# Side-chain recognition between a minibinder and bacterial spermidine synthase

Target, bacterial spermidine synthase: MQPWKTLEAVDTDEGKLELRQRGDSQFLIVIDGRVLMTSAERRSEEALSTLALAKLANRSPRVLIGGLGMGYTLRAALDVLPKTASVVVAELTPAVAAWCKGPLATLTNDAASDPRVTIVIDDVSKVIGRAKGEYDAILIDLYEGPNPQTQDKDDPFYGRTALARTHAALVKNGVFSVWSEDADDTFAKRFATAGFEVSTHRLGSSRRHFVYLGVKS

Starting minibinder, 88 residues: SHEKHKKSMELADELNKLVRKYFDDEEIQNVIDDLYVVLLKFDVTDADYKRLGELLKEAREKVKNAPSTPEGKRAVKAQIAKLAKVVQ

Structure prediction before any mutation:
């Protein structure tokens, strides 16, 4: 069995970020020695994208994706979007964007280099906060998702103010889709109170995959 | 279960801190990486989590007590490698 080897390492405010590889196609993203992501495991990125994007009426939709990761959410979105779509990906870490265009590119058939895609190096909460009636869909697959045991009530993605900003950033009938590792009924209620018609989708046989889908009414 | 997953991740993080502090060895980091890969799988059962919990406790004790010798490194590496095989 081949060893994991570090391809690149960069210092970040959150610690030392590493891209590690084993063989031709196995990759890890690691922060301070903790593996955050593996190329071998998929969050339900296809469901996250497909559920949100199936409801769009606009023939040339504008889509915001929060977080690039290894590019799987982006790939899933591009597979169902028309050629005239515009996809903005907000990625905080320049190295992750570079990796998705370089050593990780084959995992997604070059999704990060698709002509429909603009990668913005910025916090997705700031990108959302600057937008008004701009996006047909916003997809978030960040960290653990909503979690009642660890989440602050003023969370920059899932808190009351953040949901209000997301609501304002969407067009009428626009969609906000959120991946979550946990079921969180408190989040679902907060989401609905922010002006969304909310549905919850439990995915597969796993107890750790949920998609919250909200349509701006 | 979700709670058992969270507990196992916390124990793995504690183990990794000890390993990085006392051994700082690429071969040991490789087996720690494999441990995290196992923990990130979505089909880990409650029986697997119970076995992982037992082995994580043993591994932490091994790291605390192992001498900084080639024999000590081999023992620590072997103990951690058992964790990566629990789900397989």
């Amino acid at each position: 069995m081949q060893p994991w080897k570090t391809l690149e390492a960069v210092d970040t405010d959150e610690g030392k970020l590493e891209l590690r590889q084993r063989g031709d196609s196995q990759f890890l993203i690691v922060i301070d020695g903790r593996v955050l992501m593996t190329s071998a495991e998929r969050r339900s990125e296809e469901a996250l994208s497909t559920l949100a994007l199936a409801k769009l009426a606009n023939r040339s939709p504008r889509v915001l994706i929060g977080g690039l990761g290894m590019g799987y959410t982006l790939r899933a979105a591009l597979d169902v979007l028309p050629k005239t779509a515009s996809v903005v990906v907000a990625e905080l870490t320049p190295a992750v964007a570079a990796w998705c265009k370089g050593p990780l590119a084959t995992l997604t058939n070059d999704a990060a280099s698709d002509p429909r895609v603009t990668i913005v190096i910025d916090d997705v909460s700031k990108v959302i906060g600057r937008a008004k009636g701009e996006y047909d869909a916003i997809l978030i697959d960040l960290y653990e998702g909503p979690n009642p045991q660890t989440q602050d009530k003023d969370d920059p993605f899932y808190g009351r103010t953040a949901l209000a900003r997301t609501h304002a950033a969407l067009v009428k009938n626009g969609v906000f889709s959120v991946w979550s590792e946990d079921a969180d009924d408190t989040f679902a209620k907060r989401f609905a109170t922010a002006g969304f018609e909310v549905s919850t989708h439990r995915l597969g046989s796993s107890r750790r995959h949920f998609v919250y889908l909200g349509v701006k009414s | 279960s979700h709670e058992k997953h969270k507990k196992s991740m916390e124990l793995a993080d504690e183990l990794n801190k000890l390993v990085r502090k006392y051994f700082d060895d690429e071969e040991i980091q490789n087996v720690i990486d494999d441990l995290y890969v196992v923990l990130l799988k979505f089909d880990v059962t409650d029986a697997d989590y119970k076995r992982l919990g037992e082995l994580l406790k043993e591994a932490r004790e091994k790291v605390k007590n192992a001498p900084s010798t080639p024999e000590g490194k081999r023992a620590v590496k072997a103990q951690i490698a058992k964790l990566a095989k629990v789900v397989q």

The site combined target strands, bearing Arg20, Arg22, Leu28, Arg34 and Val35, with loops bearing Trp4, Asp182 and Arg208. The binder's first helix made largely polar contacts, its second lay against the strands and Trp4, and the following loop reached target Arg208 and His209. All structures and outcomes described here were computed, not measured.

Each round mutated the parent, meaning the best design so far.

## Round 1: p.Lys21Ala + p.Asp34Glu

Tighter binding was computed for p.Lys21Ala + p.Asp34Glu. In the binder's second helix, Glu34 kept the aspartate's hydrogen bond to target Trp4 and salt bridge with target Arg22, while its longer chain also reached target Met1. First-helix position 21 had no steady contact as lysine or alanine. Elsewhere, binder Arg20 gained a hydrogen bond to the backbone of target Asp32. The glutamate's reach may have helped, although neither mutation was tested alone. Both were carried forward.

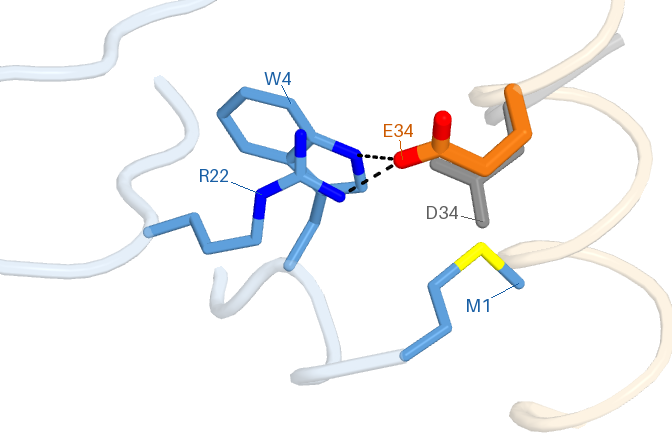
Close-up of p.Asp34Glu, with the old side chain gray, the new one orange, and target Met1, Trp4 and Arg22 blue. Only one of the repeated predictions is pictured each time, with dashes for its possible hydrogen bonds; the description keeps to bonds found in a majority of the models.

## Round 2: p.Lys6Tyr + p.Tyr36Asn

The predicted effect of p.Lys6Tyr + p.Tyr36Asn on binding was severely detrimental. First-helix Lys6 had paired with target Asp182, and second-helix Tyr36 had rested on target Arg34 and Val35. The variant could not be placed reliably, so its contacts were unknown, but a small amide would probably cover that surface poorly. The parent was kept.

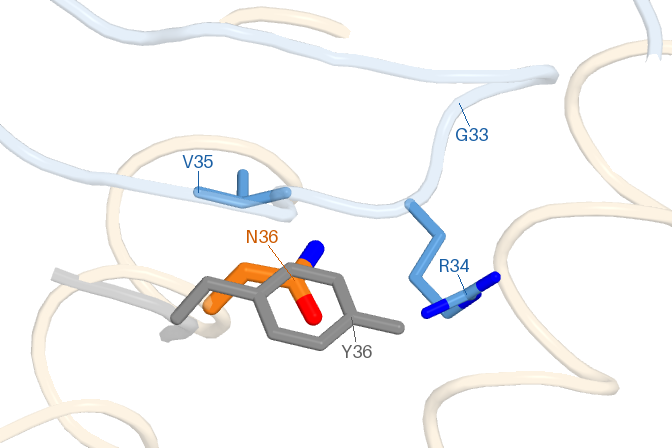
Binder p.Tyr36Asn beside target Gly33, Arg34 and Val35.

## Round 3: p.Gln29Trp + p.Leu39Gln + p.Asp43Leu

All told, the p.Gln29Trp + p.Leu39Gln + p.Asp43Leu variant was predicted to bind far more weakly. In the parent's second helix, Gln29 lay against target Arg20 and Leu39 grazed target Arg208, while loop residue Asp43 hydrogen-bonded to target Ser205 and Ser206. A leucine side chain cannot form such bonds, one possible cost, but no dependable arrangement emerged to show it.

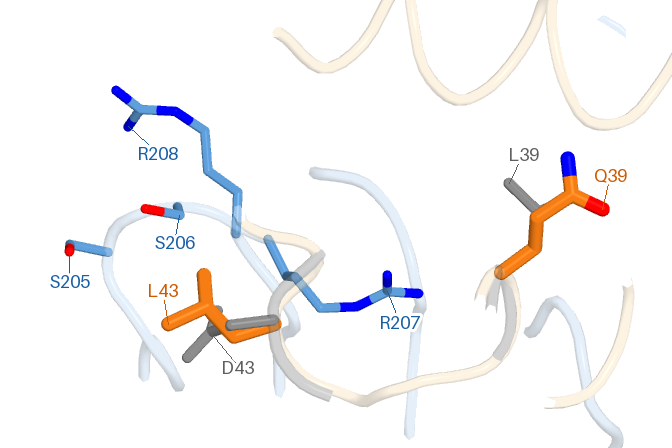
Binder p.Asp43Leu and p.Leu39Gln with target Ser205 through Arg208.

## Round 4: p.His5Glu + p.Asp13Tyr + p.Asn16Arg

For the p.His5Glu + p.Asp13Tyr + p.Asn16Arg variant, modelled binding strength shrank sharply. Along the parent's first helix, His5 hydrogen-bonded to target Arg208, Asp13 formed a salt bridge with target Arg34, and Asn16 bonded to the backbone of target Asp32. The variant's placement was uncertain. Removing a complementary charge and adding bulk plausibly disrupted this polar face.

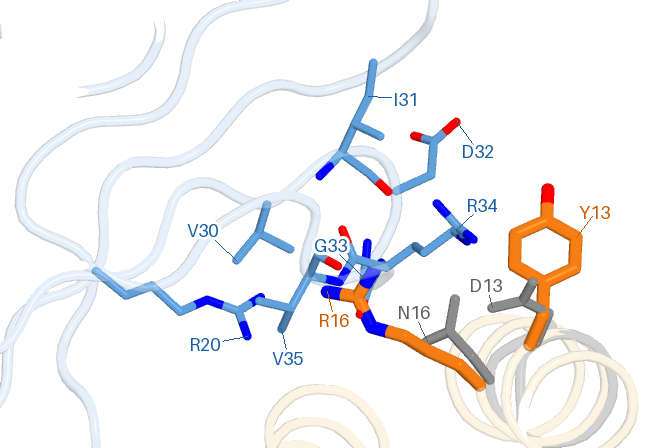
Binder p.Asn16Arg and p.Asp13Tyr, laid onto the parent's pose, near target Asp32, Gly33 and Arg34.

## Round 5: p.Asn30Glu + p.Asp33Ser + p.Leu39Phe

Put simply, p.Asn30Glu + p.Asp33Ser + p.Leu39Phe was expected to make the binder stick much less tightly. Second-helix Asp33 had nestled against target Trp4, Arg20 and Leu28, pairing with the arginine's charge; serine retained only a hydrogen bond to that arginine. Binder Glu30 preserved the asparagine's contacts with target Pro3 and the Trp4 backbone, and Phe39 found no steady partner. Lost packing at position 33 seemed a likely contributor.

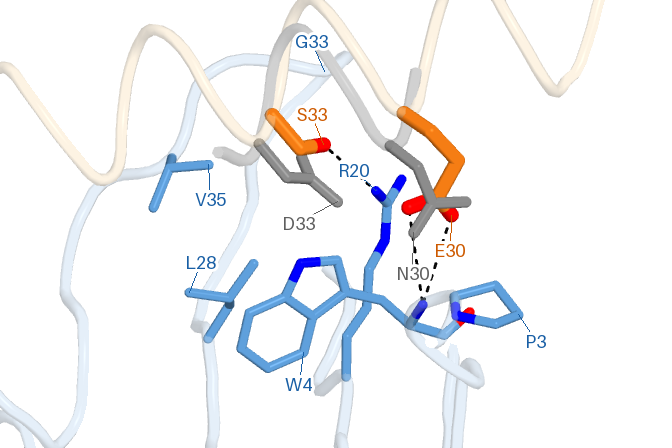
Binder p.Asp33Ser and p.Asn30Glu with target Pro3, Trp4, Arg20 and Leu28.

## Round 6: p.Arg20Asn + p.Asp33Trp

For p.Arg20Asn + p.Asp33Trp, the computed binding verdict was strongly unfavorable. Binder Trp33 gave up the salt bridge with target Arg20 but reached target Val30, Val35 and the Gly33 backbone. In the binder's first helix, Asn20 kept the hydrogen bond to the backbone of target Asp32 while losing the arginine's packing and its salt bridge with that residue. Wider contact was not enough, perhaps because of the lost charge pairs or the indole's bulk.

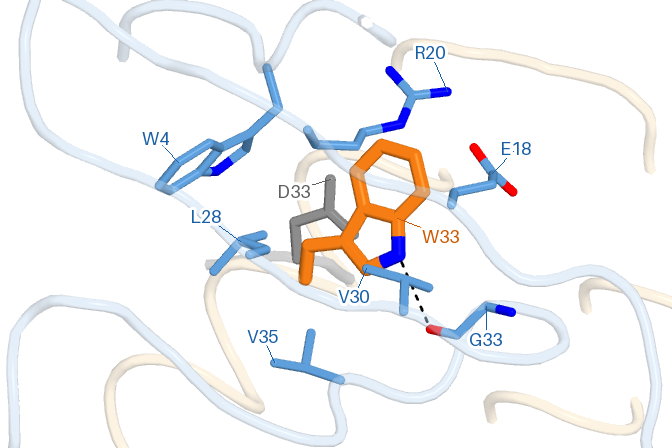
Binder p.Asp33Trp among target Trp4, Arg20, Leu28, Val30, Gly33 and Val35.

## Round 7: p.Asn16Tyr + p.Tyr36Phe + p.Lys41His

Much weaker binding was computed for p.Asn16Tyr + p.Tyr36Phe + p.Lys41His. Binder Tyr16 lay against target Gly33 and Arg34 but lacked the asparagine's bond to the Asp32 backbone. Binder Phe36 held target Val35 and let go of Arg34. In the binder's loop, His41 merely brushed target Glu41, and its backbone no longer bonded to target Arg208. Each position gave something up, so the cost may have been shared.

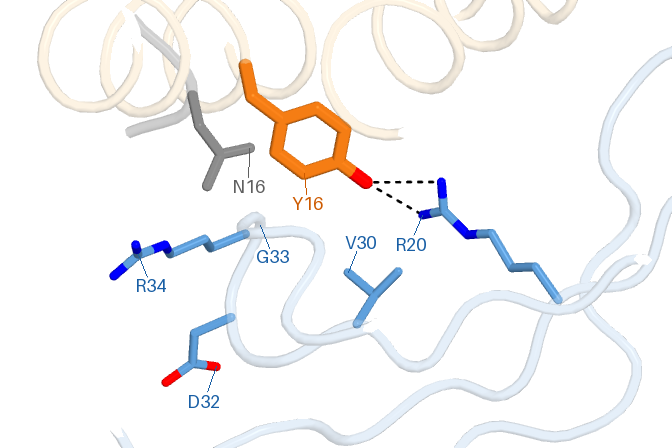
Binder p.Asn16Tyr beside target Asp32, Gly33 and Arg34.

## Round 8: p.His2Phe + p.Tyr36Ala + p.Leu39Arg

The modelled effect of p.His2Phe + p.Tyr36Ala + p.Leu39Arg on binding was highly detrimental, and no trustworthy complex resulted. Phenylalanine could not reproduce the hydrogen bond from first-helix His2 to target Asp182, and alanine removed the ring that had covered target Arg34 and Val35. Binder Arg39 might also have repelled target Arg208, which the leucine had skimmed.

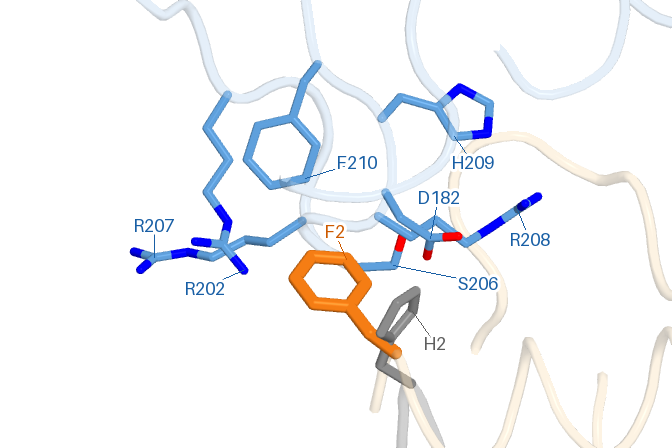
Binder p.His2Phe near target Asp182, Arg207 and Arg208.

## Round 9: p.Ala12Leu + p.Asp33Leu + p.Asp43Glu

All told, the p.Ala12Leu + p.Asp33Leu + p.Asp43Glu variant was predicted to bind far more strongly, and it became the parent. Binder Leu33 kept the packing against target Trp4, Arg20 and Leu28 and extended it to Val30 and Val35. The aspartate's salt bridge disappeared, but target Arg20 now paired with binder Glu26 and hydrogen-bonded to binder Gln29.

Binder Glu43 bonded to target Ser205 but no longer to Ser206, and first-helix position 12 still made no steady contact. Leucine plausibly suited the largely nonpolar patch while its neighbors satisfied the arginine, although no variant isolated its contribution.

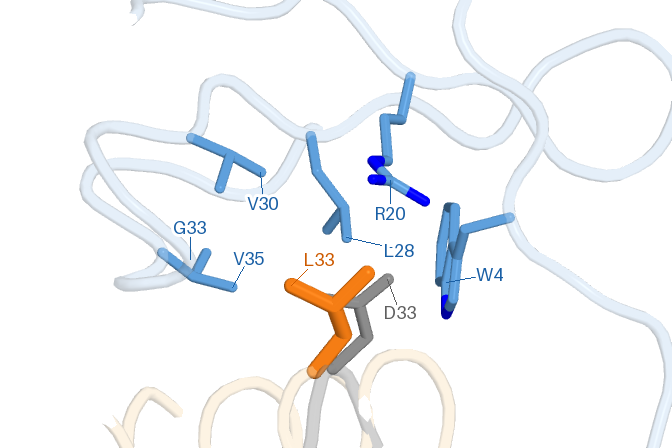
Binder p.Asp33Leu among target Trp4, Arg20, Leu28, Val30 and Val35.

## Round 10: p.Glu26Tyr + p.Gln29Ser + p.Asn30Leu

For the p.Glu26Tyr + p.Gln29Ser + p.Asn30Leu variant, predicted binding strength fell steeply from that of the new parent. These second-helix mutations replaced the polar partners of target Arg20, along with the asparagine that touched target Pro3 and bonded to the Trp4 backbone. The new geometry was unresolved, but tyrosine lacks the charge, serine the reach and leucine the amide that those contacts probably required.

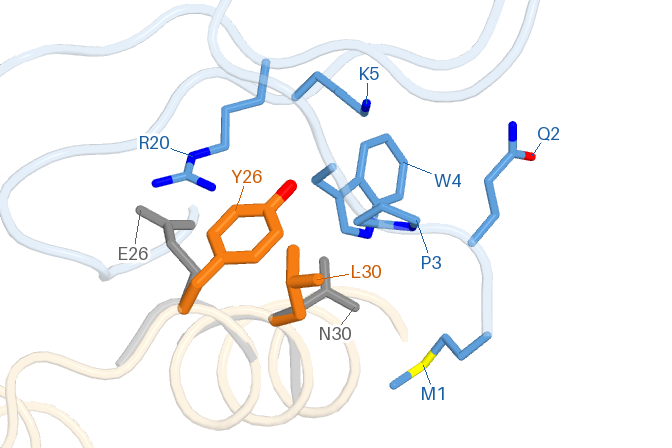
Binder p.Asn30Leu and p.Glu26Tyr, superimposed on the parent's pose, with target Pro3, Trp4 and Arg20.

## Round 11: p.Glu26Trp + p.Asn30Trp

Put simply, p.Glu26Trp + p.Asn30Trp was predicted to make the binder stick far less tightly. Bulky indoles replaced the side chains that had engaged target Arg20 and the Trp4 backbone. Crowding or lost polar pairing could have been responsible; without a credible pose, the two could not be distinguished.

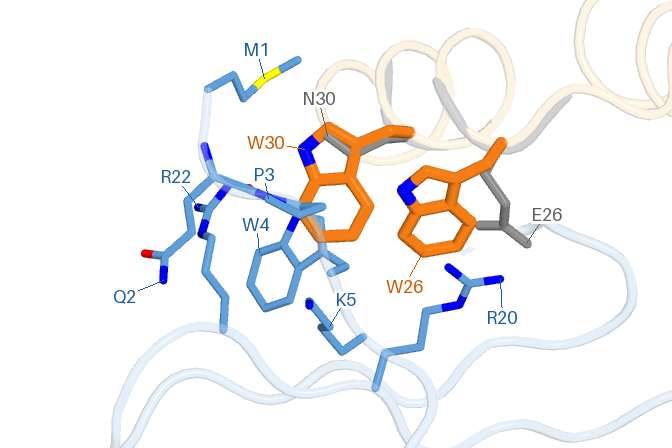
Binder p.Asn30Trp and p.Glu26Trp, laid onto the parent's pose, near target Pro3, Trp4 and Arg20.

## Round 12: p.Tyr36Ile + p.Leu55Arg

The computed binding verdict on p.Tyr36Ile + p.Leu55Arg was heavily unfavorable. Isoleucine replaced the flat ring lying on target Arg34 and Val35, and arginine put a charge where third-helix Leu55 had met target Met1. Either might have spoiled the packing, though the variant could not be positioned with confidence.

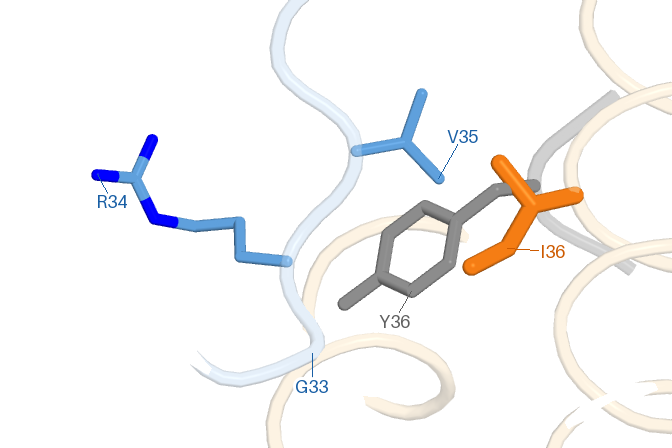
Binder p.Tyr36Ile with target Gly33, Arg34 and Val35.

## Round 13: p.Glu26Asp + p.Glu34Trp

Far weaker binding was computed for p.Glu26Asp + p.Glu34Trp. Binder Asp26 kept its charge yet lost the salt bridge to target Arg20, suggesting that length mattered. Binder Trp34 still touched target Met1 but no longer bonded to Trp4 or paired with Arg22. Binder His5 and Asn16 also lost contacts. Withdrawing acidic partners from the target's strand arginines was a likely cause.

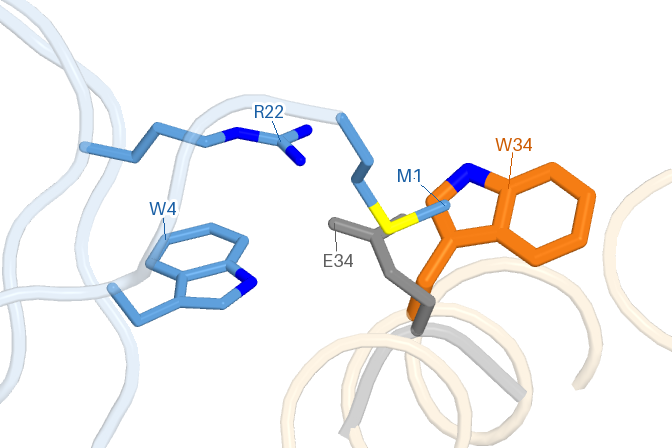
Binder p.Glu34Trp beside target Met1, Trp4 and Arg22.

## Round 14: p.Leu33Tyr + p.Tyr36Ile

The predicted effect of p.Leu33Tyr + p.Tyr36Ile on binding was very detrimental. Binder Tyr33 touched the same target residues as leucine, so its contacts did not explain the result. Binder Ile36 retained target Val35 but lost Arg34, as phenylalanine had, and binder Arg20 lost its salt bridge with target Asp32. Tyrosine at position 36 seemed better shaped to span that stretch of strand.

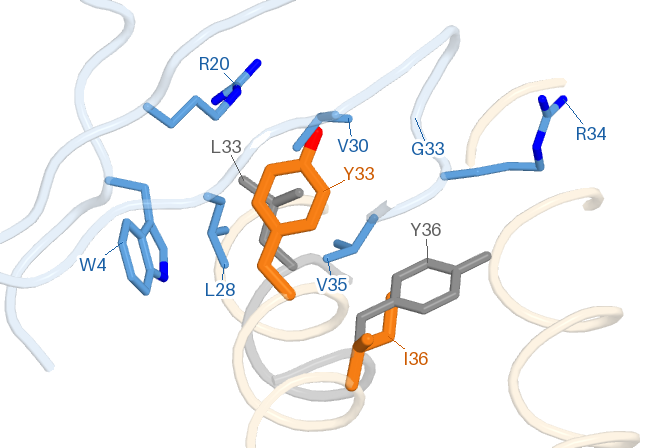
Binder p.Leu33Tyr and p.Tyr36Ile with target Trp4, Leu28, Val30, Arg34 and Val35.

## Round 15: p.Lys6Tyr + p.Val37Tyr

All told, the p.Lys6Tyr + p.Val37Tyr variant was expected to bind about as well as the parent, which was retained. Binder Tyr6 traded the salt bridge with target Asp182 for glancing contact around target Gln149. Second-helix Val37 had touched only target Leu28; tyrosine added target Trp4, Thr38 and Ala40 and a hydrogen bond to Gln26. Gain and loss may have cancelled, or both may have been small. The tolerance of Tyr6 here pointed tentatively to p.Tyr36Asn as the greater liability in round 2.

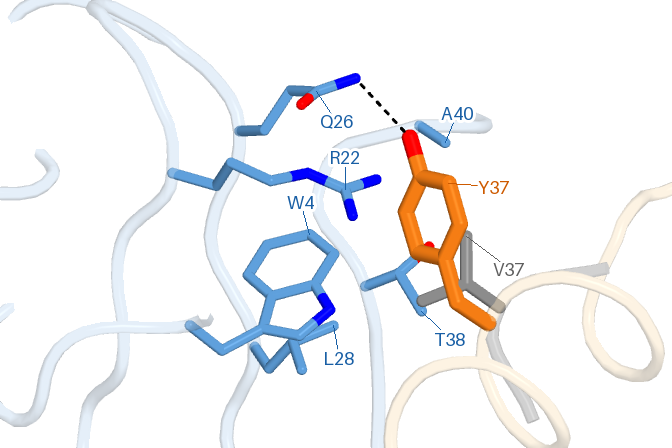
Binder p.Val37Tyr among target Trp4, Gln26, Leu28, Thr38 and Ala40.

## Round 16: p.Asn30Gln + p.Leu33Phe + p.Phe42Glu

For the p.Asn30Gln + p.Leu33Phe + p.Phe42Glu variant, modelled binding strength shrank greatly, and the placement was unreliable. In the parent's loop, Phe42 had lain against target Arg43, Leu203, Gly204 and His209 while its backbone bonded to target Glu41, Arg208 and His209. Losing that ring may have unseated the loop, and larger side chains at binder positions 30 and 33 may have crowded target Trp4.

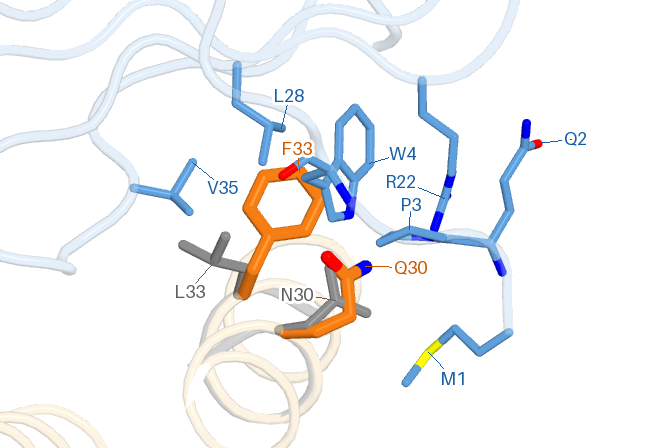
Binder p.Leu33Phe and p.Asn30Gln, overlaid on the parent's pose, near target Pro3, Trp4, Leu28 and Val35.

## Round 17: p.His2Glu + p.Asn30Gln + p.Leu33Lys

Put simply, p.His2Glu + p.Asn30Gln + p.Leu33Lys was computed to make the binder stick much less tightly. Binder His2 had bonded to target Asp182 and the Arg207 backbone, so glutamate risked bringing like charges together. Lysine put a positive charge where leucine had met the nonpolar patch beside target Arg20, and glutamine lengthened the amide facing target Trp4. No convincing complex was available to check these inferences, and the parent stood.

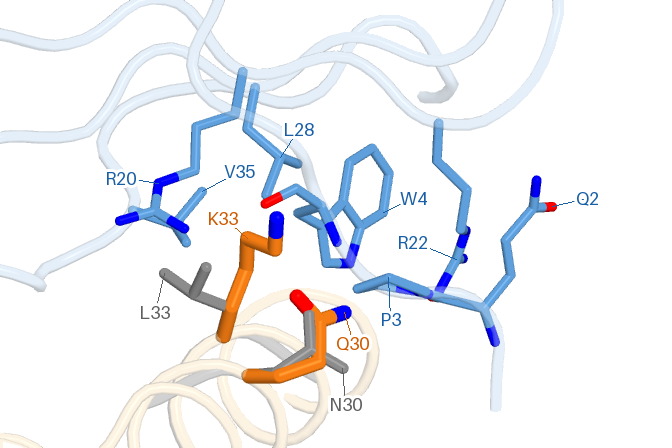
Binder p.Leu33Lys and p.Asn30Gln, laid onto the parent's pose, with target Pro3, Trp4, Arg20 and Leu28.

## The resulting design

The best design came from round 9 and carried p.Ala12Leu + p.Lys21Ala + p.Asp33Leu + p.Asp34Glu + p.Asp43Glu. Its interface was confidently modelled, and its predicted binding was far stronger than that of the starting design.

Final sequence: SHEKHKKSMELLDELNKLVRAYFDDEEIQNVILELYVVLLKFEVTDADYKRLGELLKEAREKVKNAPSTPEGKRAVKAQIAKLAKVVQ

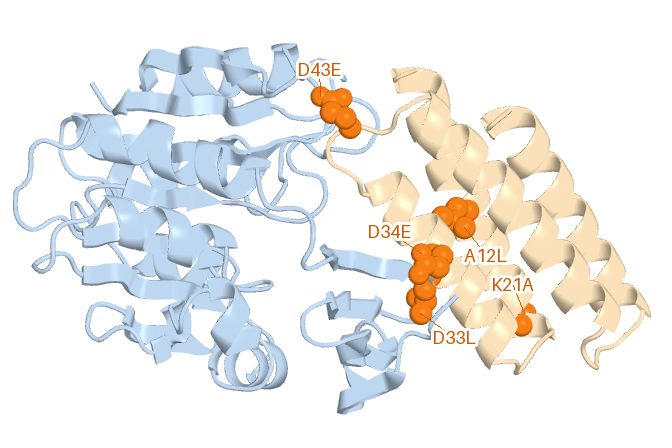
The whole final complex, with the target pale blue, the binder pale orange and side chains that differ from the start as orange spheres.

## What this target wanted from a binder

Because mutations always came in groups, preferences at single positions remained inferences. On the binder's second helix, the predictions favored a medium-sized aliphatic residue, Leu33, against target Trp4, Leu28, Val30 and Val35. Around it they favored long acidic side chains, Glu26 and Glu34, for target Arg20 and Arg22; a short amide, Asn30, for the target's Trp4 backbone; and Tyr36 across target Arg34 and Val35.

The favored designs also kept a polar first-helix face of His2, His5, Asp13, Asn16 and Arg20, and a loop with aromatic Phe42 and an acid at position 43. Tyrosines at binder positions 6 and 37 were tolerated together without clear benefit.

The predictions disfavored combinations that put serine, lysine or an aromatic ring at binder position 33, replaced Asn30 or Tyr36, or left the target's strand arginines without acidic partners. Touching more of the target did not by itself improve predicted binding; the favored pattern was a well-fitted nonpolar center with its polar border intact.